The target was a bacterial protein-tyrosine-phosphatase.

Target sequence: MNKSPIRILFVCLGNICRSPLGEGIFKQLIREQGLEDRFVVDSAGTAGYHTGSLPDPGSRRAAQRRGYSIDDQRARQISSKDLEEFDYVIAMDRSNRRNIERLGKGTAKLLLLREFDPELRTEESDFDVPDPWSLGDDAFEETYMIIERSCRKLLHMLIDRHGLRIDRQN

Starting minibinder: SDREELERLIREAKEKVEAYAKAGDREKAASVLYTYHKKIDEYGDKADFDELDRLAREAYARGGL

Predicted structure:
Amino acid sequence: MNKSPIRILFVCLGNICRSPLGEGIFKQLIREQGLEDRFVVDSAGTAGYHTGSLPDPGSRRAAQRRGYSIDDQRARQISSKDLEEFDYVIAMDRSNRRNIERLGKGTAKLLLLREFDPELRTEESDFDVPDPWSLGDDAFEETYMIIERSCRKLLHMLIDRHGLRIDRQN
Amino acid sequence: SDREELERLIREAKEKVEAYAKAGDREKAASVLYTYHKKIDEYGDKADFDELDRLAREAYARGGL
């Protein structure tokens, strides 16, 4: 317990389907590792069309099937201030990345989440997390699985990069 | 041209959003904005996306939200 927390922001288009799952899943993973105090985790959308809304029911059901809730989240739009306040901004797809870049440069590291997906080949050009919007629970489950395995690798990278060892002998 | 098509798509979005806002249907207005955002995603510029955001803000103000 010796450093300011790492600030991480998950971003998709509307902040109702994918980025709420990114926030929720990452929060579960850091909880499992005893690292909750080492992170500040939030999410936002590149657009404000759903500002103030709950996450999509499909995303809420996907979390609920795993025994946790994301119903405390409310959609908000990313601003250039976020690019200065967060250490990492994690886009769900290339369109999200492009729209974040249009806000200008900040100090945050801008990454694509699915570049961390261990099932994706590096020579493939498509590092998009699929948008399940309006497609039903099977699409939300596929999206959940992609986000979860990508977040596990992301967390491992952050632990290593920032020296966030829990304890070798607890 | 691509600019002419973008202007047409944004006009269509505006008309549909205004109709749903007048009807008080925020969810359909948001769905229209989401759909048209995706249609212009690869070739719209910041001003085009700012216009969609402006349409959202206006629609929500009219809907009493």
């Amino acid at each position: 317990m010796n450093k300011s927390p790492i600030r991480i922001l998950f971003v998709c288009l509307g902040n109702i389907c994918r980025s709420p799952l990114g926030e929720g899943i990452f929060k579960q993973l850091i909880r499992e590792q005893g690292l909750e105090d080492r992170f500040v985790v939030d999410s936002a959308g590149t657009a404000g069309y759903h500002t103030g809304s709950l996450p999509d029911p499909g995303s809420r059901r996907a979390a609920q099937r795993r025994g946790y809730s994301i119903d405390d989240q409310r959609a908000r739009q990313i601003s250039s201030k976020d690019l200065e306040e967060f250490d990492y901004v994690i886009a769900m797809d290339r369109s999200n990345r492009r729209n974040i870049e249009r806000l200008g440069k900040g100090t945050a590291k801008l990454l694509l989440l699915r570049e961390f997906d261990p099932e994706l080949r590096t020579e493939e050009s498509d590092f998009d997390v699929p948008d399940p919007w309006s497609l039903g629970d099977d699409a939300f489950e596929e999206t959940y699985m992609i986000i979860e395995r990508s977040c596990r690798k992301l967390l491992h990278m952050l632990i290593d990069r920032h020296g966030l060892r829990i304890d070798r002998q607890n | 041209s691509d600019r002419e098509e973008l202007e047409r798509l944004i006009r269509e979005a505006k008309e549909k959003v205004e109709a749903y806002a007048k009807a008080g249907d925020r969810e359909k207005a948001a769905s229209v904005l989401y759909t048209y955002h995706k249609k212009i995603d690869e070739y719209g510029d910041k001003a085009d996306f700012d216009e969609l955001d402006r349409l959202a803000r206006e629609a929500y103000a009219r809907g009493g939200l």

All structures and binding effects described here were predicted by computer, not measured in experiments.

The first candidate, Y34->K + D41->Q + D53->E, was predicted to lose much of its affinity and had no reliable pose. Y34, on the binder's second helix, had packed against target L13 and W133 and hydrogen-bonded to target D131. Binder D41 had engaged target S95 and R98, and binder D53 had reached target Q77. Lysine could complement an aspartate but offers no aromatic face, a plausible though unisolated cause.

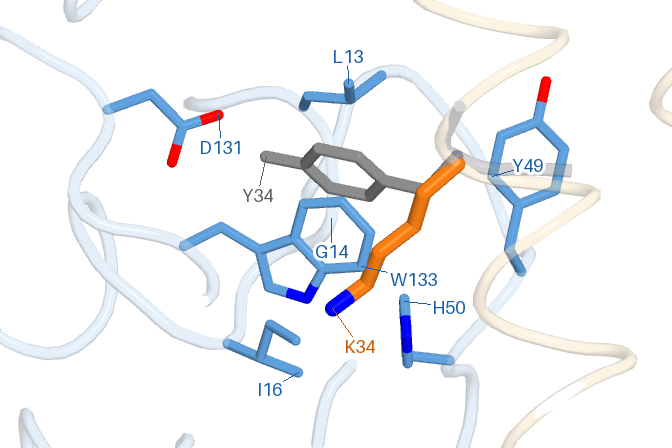
Y34->K is laid onto the earlier pose near target L13, D131 and W133, with the old side chain gray, the new one orange and target residues blue. Each close-up shows one of several predicted models, with close polar atoms joined by dashes; the description keeps to bonds found in a majority of the models.

Y34->E + H37->L + D53->S was expected to lower affinity sharply, again without a credible pose. Binder H37 had touched target L13 and Y49 and hydrogen-bonded to the latter, which leucine's side chain cannot do. Glutamate at 34 would also have brought like charge near target D131.

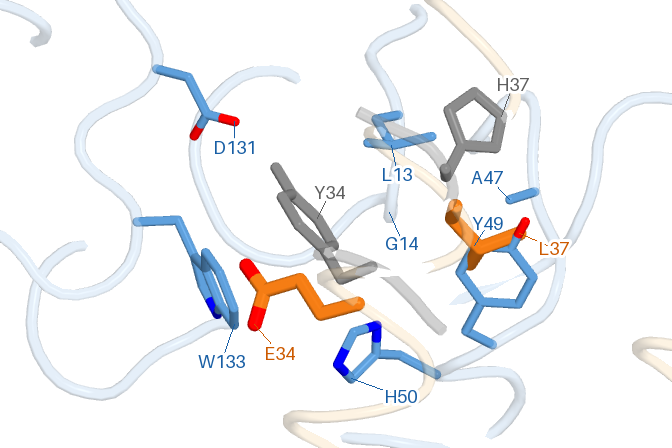
Y34->E and H37->L are overlaid on the earlier pose beside target L13, Y49, D131 and W133.

With L33->A + D41->E + F49->L, the target was predicted to be held far more weakly. Binder L33 had rested against target Y49, and binder F49, on the third helix, against target R102. Both replacements were smaller, while glutamate lengthened the acid facing target R98. The placement was too uncertain to apportion blame.

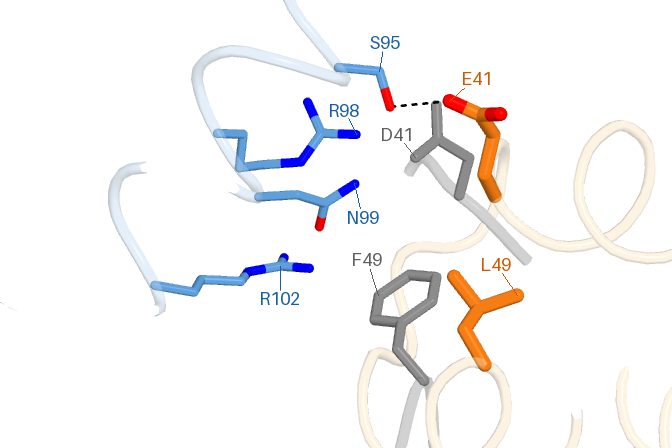
D41->E and F49->L are shown with target S95, R98 and R102.

Against the incumbent, still the starting design, L33->Y + Y34->I + F49->R was predicted to make a much poorer binder. No dependable pose emerged. Tyrosine might have crowded target Y49, isoleucine could not keep the hydrogen bond to target D131, and arginine risked repelling target R102.

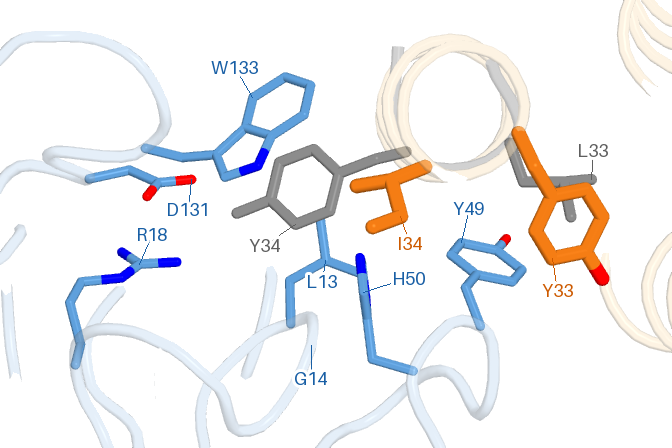
Y34->I and L33->Y are superimposed on the earlier pose near target L13, Y49, D131 and W133.

The K46->Y + D53->Q + E58->N variant gained predicted affinity and became the incumbent. Binder K46, in a loop, had grazed target R102, whereas Y46 made no lasting contact. Q53 gave up the aspartate's hydrogen bond to target Q77 and only brushed that residue and target T46, A47 and Y49. Position 58 stayed out of contact. These contacts did not explain the gain.

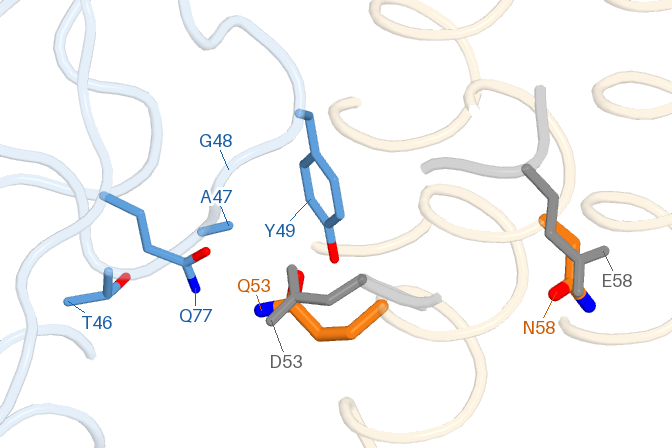
D53->Q and E58->N are shown with target T46, A47, Y49 and Q77.

S31->D + G63->A was expected to raise affinity, and both substitutions were carried forward. On the binder's second helix, D31 kept the serine's packing against target W133 and added a hydrogen bond to target H50, a natural partner for a carboxylate. Binder Q53 also settled against target Y49. A63 made no steady contact, but alanine favors helices more than glycine does, so either substitution could have helped.

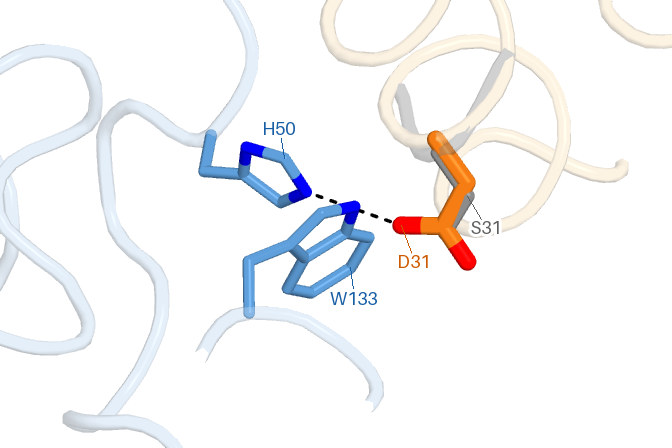
S31->D is shown beside target H50 and W133.

With R26->K + I40->A, the target was predicted to be held about equally tightly, so the incumbent stayed. Binder R26 had skimmed target G48, Y49 and T51, and lysine kept the positive charge and light contact with the last two. Neither residue at 40 touched the target steadily. Binder K38 picked up packing against target L13, to no evident benefit.

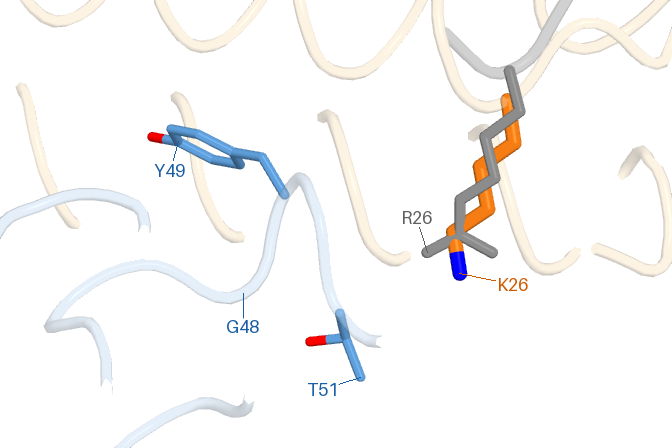
R26->K is shown near target G48, Y49 and T51.

Against the incumbent, L33->G + F49->N + Y60->G was predicted to give a far poorer binder. New hydrogen bonds formed, including one from the backbone of binder G33 to target Y49 and one from binder N49 to target R102. However, the L33 packing on target Y49 vanished, as did the bond from binder Y60 to that residue's backbone. Binder L52 and Q53 also lost their packing on it, and binder A30 its packing on target H50. The new bonds apparently could not repay the stripped surface around the target's tyrosine, and glycines may also have loosened the helices.

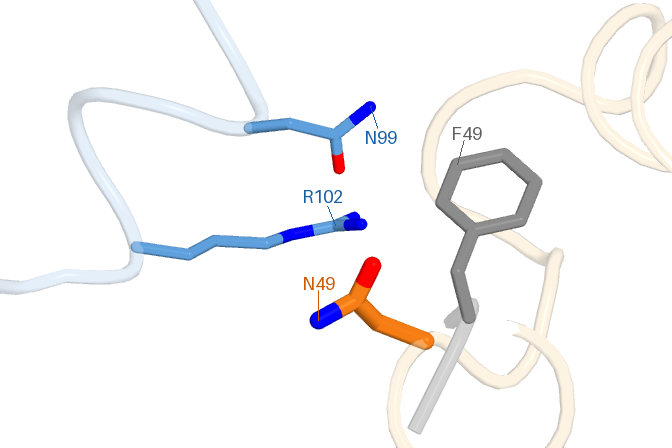
F49->N is shown with target N99 and R102.

The R26->K + R57->K variant kept roughly the same predicted affinity and was not adopted. Both substitutions conserved charge. Binder K26 again only grazed target Y49 and T51, and position 57, on the third helix, had no steady target contact before or after.

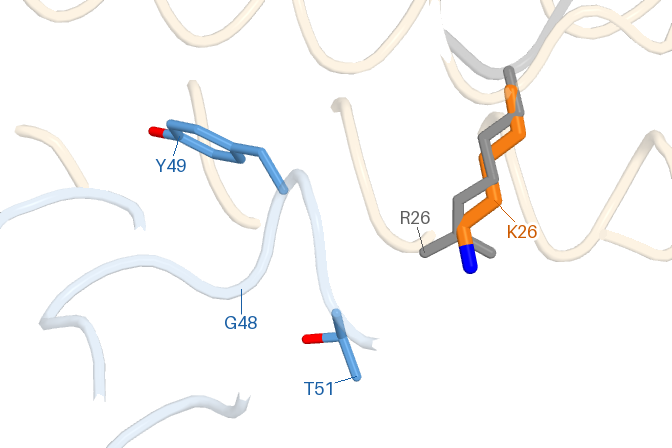
R26->K is shown alongside target G48, Y49 and T51.

A30->G + D31->L + L33->M was expected to lower affinity greatly. Binder A30 had fitted against target Y49 and H50, which glycine, lacking the methyl group, scarcely reached. L31 packed against target H50 and W133 but lost the aspartate's hydrogen bond, while M33 still lay against target Y49. The missing methyl and the missing bond were both plausible costs.

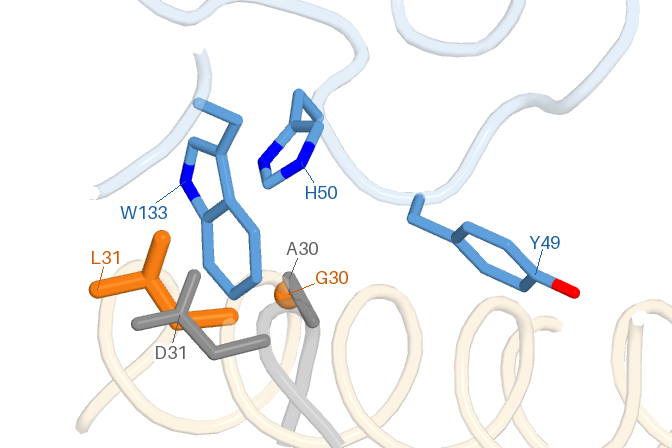
D31->L and A30->G are shown with target Y49, H50 and W133.

With D45->H + F49->Y + L52->K, the model held the target far more weakly and found no trustworthy pose. Binder D45, in the loop, had made no steady contact, and binder F49 had only brushed target N99 and R102. Binder L52 had packed against target Y49, so lysine there may have put charge where a nonpolar surface was needed.

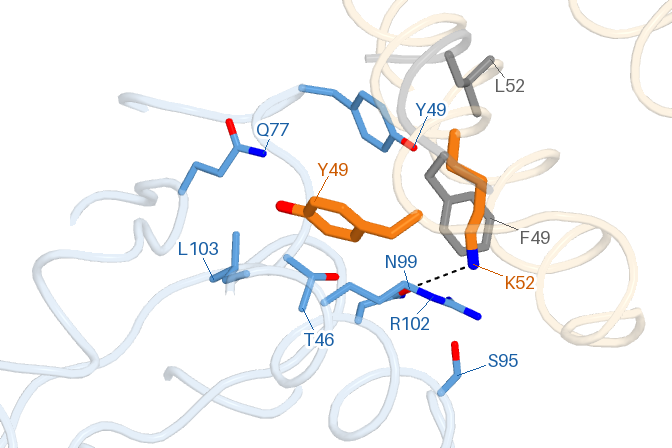
F49->Y and L52->K are shown near target Y49, N99 and R102.

Against the incumbent, R26->K + H37->F + A47->V was predicted to leave a much poorer binder, with no settled pose. K26 had been tolerated before, and binder A47 lay in a loop without steady target contact. Suspicion therefore fell mainly on F37, which kept a ring beside target L13 and Y49 but lacked histidine's hydrogen-bonding nitrogens.

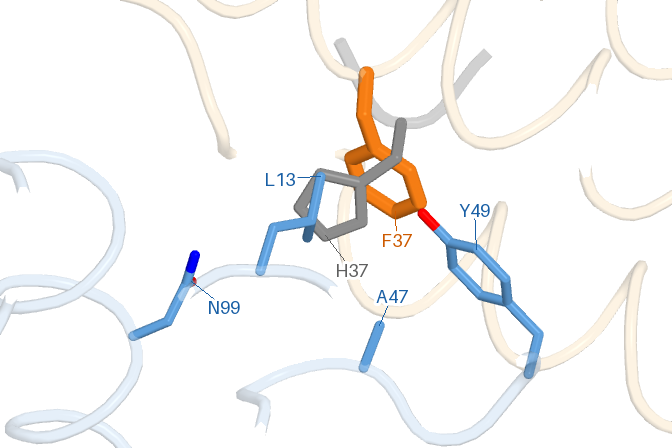
H37->F is shown with target L13 and Y49.

The H37->Y + Q53->Y variant suffered a large predicted loss of affinity and could not be placed reliably. In the incumbent, binder H37 and Q53 both packed against target Y49, hydrogen-bonding to it and to target Q77, respectively. Tyrosine can hydrogen-bond too, so bulk or geometry was the likelier problem.

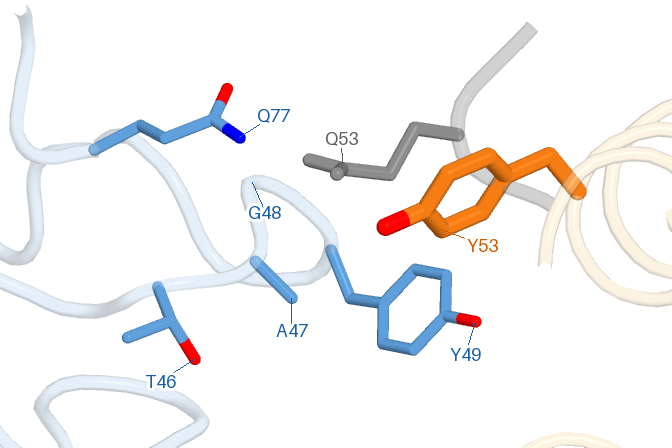
Q53->Y is shown near target T46, Y49 and Q77.

R26->S + A47->E was expected to lower affinity substantially. The short serine lost the arginine's light contacts with target G48, Y49 and T51, while binder E47 just reached target R102. Such small contact changes did not account well for so large a drop.

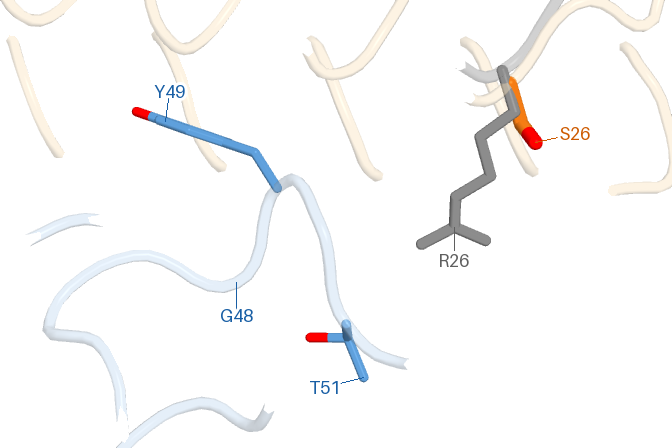
R26->S is shown with target G48, Y49 and T51.

With A30->Q + Y34->R, the target was predicted to be held much more weakly, and no convincing pose remained. Glutamine probably overfilled the alanine's space against target Y49 and H50. Binder Y34 had nestled among target L13, G14, H50 and W133 while bonding to target D131. Arginine suited that acid in charge but presumably could not reproduce the ring's fit.

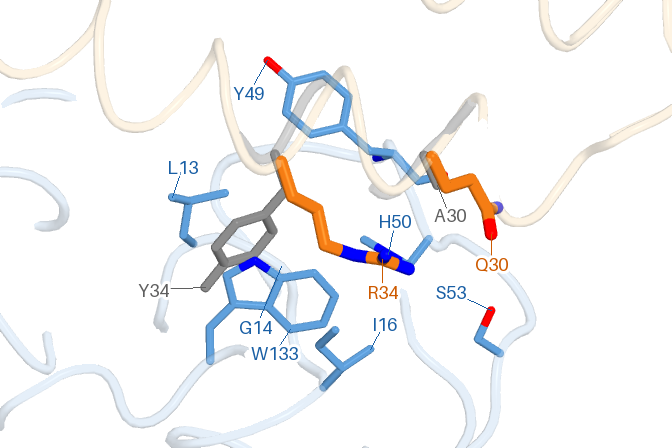
Y34->R and A30->Q are laid onto the earlier pose near target L13, Y49, H50 and W133.

Against the incumbent, R26->K + D41->Q + R57->K was predicted to make a better binder and was adopted. Binder K26 now hydrogen-bonded to the backbone of target T51, while K57 stayed out of contact. Q41 only grazed target S95, giving up the aspartate's hydrogen bond there and its salt bridge to target R98. Elsewhere, binder T35 packed against target W133, and binder Q53 bonded to the backbone of target T46. Since the two lysines alone had changed little, D41->Q made the difference in this background, perhaps by letting the binder reseat. Its presence in the first candidate's predicted loss showed why grouped substitutions need cautious reading.

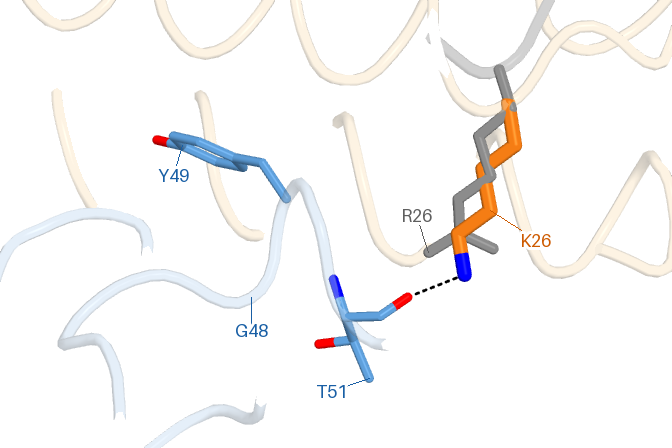
R26->K is shown beside target G48, Y49 and T51.

That candidate was the best overall, with a confidently modelled interface and far better predicted binding than the start. It carried R26->K + S31->D + D41->Q + K46->Y + D53->Q + R57->K + E58->N + G63->A.

Final sequence: SDREELERLIREAKEKVEAYAKAGDKEKAADVLYTYHKKIQEYGDYADFDELQRLAKNAYARAGL

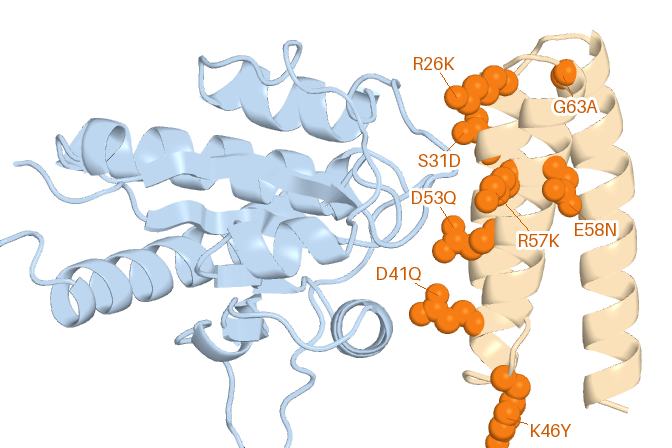
The final complex is shown with the target pale blue, the binder pale orange and the side chains that differ from the start as orange spheres.

Overall, the predictions favored a binder that enclosed target Y49, with small A30, nonpolar L33, L52 and A56, and hydrogen bonds from H37 and Y60. They also favored tyrosine at binder 34, packed against target L13, I16, H50 and W133 and bonded to target D131, which binder K38 also engaged. Around this core, the preferred binder residues were a long basic side chain at 26 for target T51, aspartate at 31 for target H50, and glutamine at 53 for target T46 and Q77. Neutral glutamine was favored at 41, with binder D45 and D50 pairing with target R98 and R102 in the final model. The predictions argued against replacing binder Y34 or H37, introducing glycine at the helical contacts, or putting charge at 52, although each of these was tested only alongside other substitutions.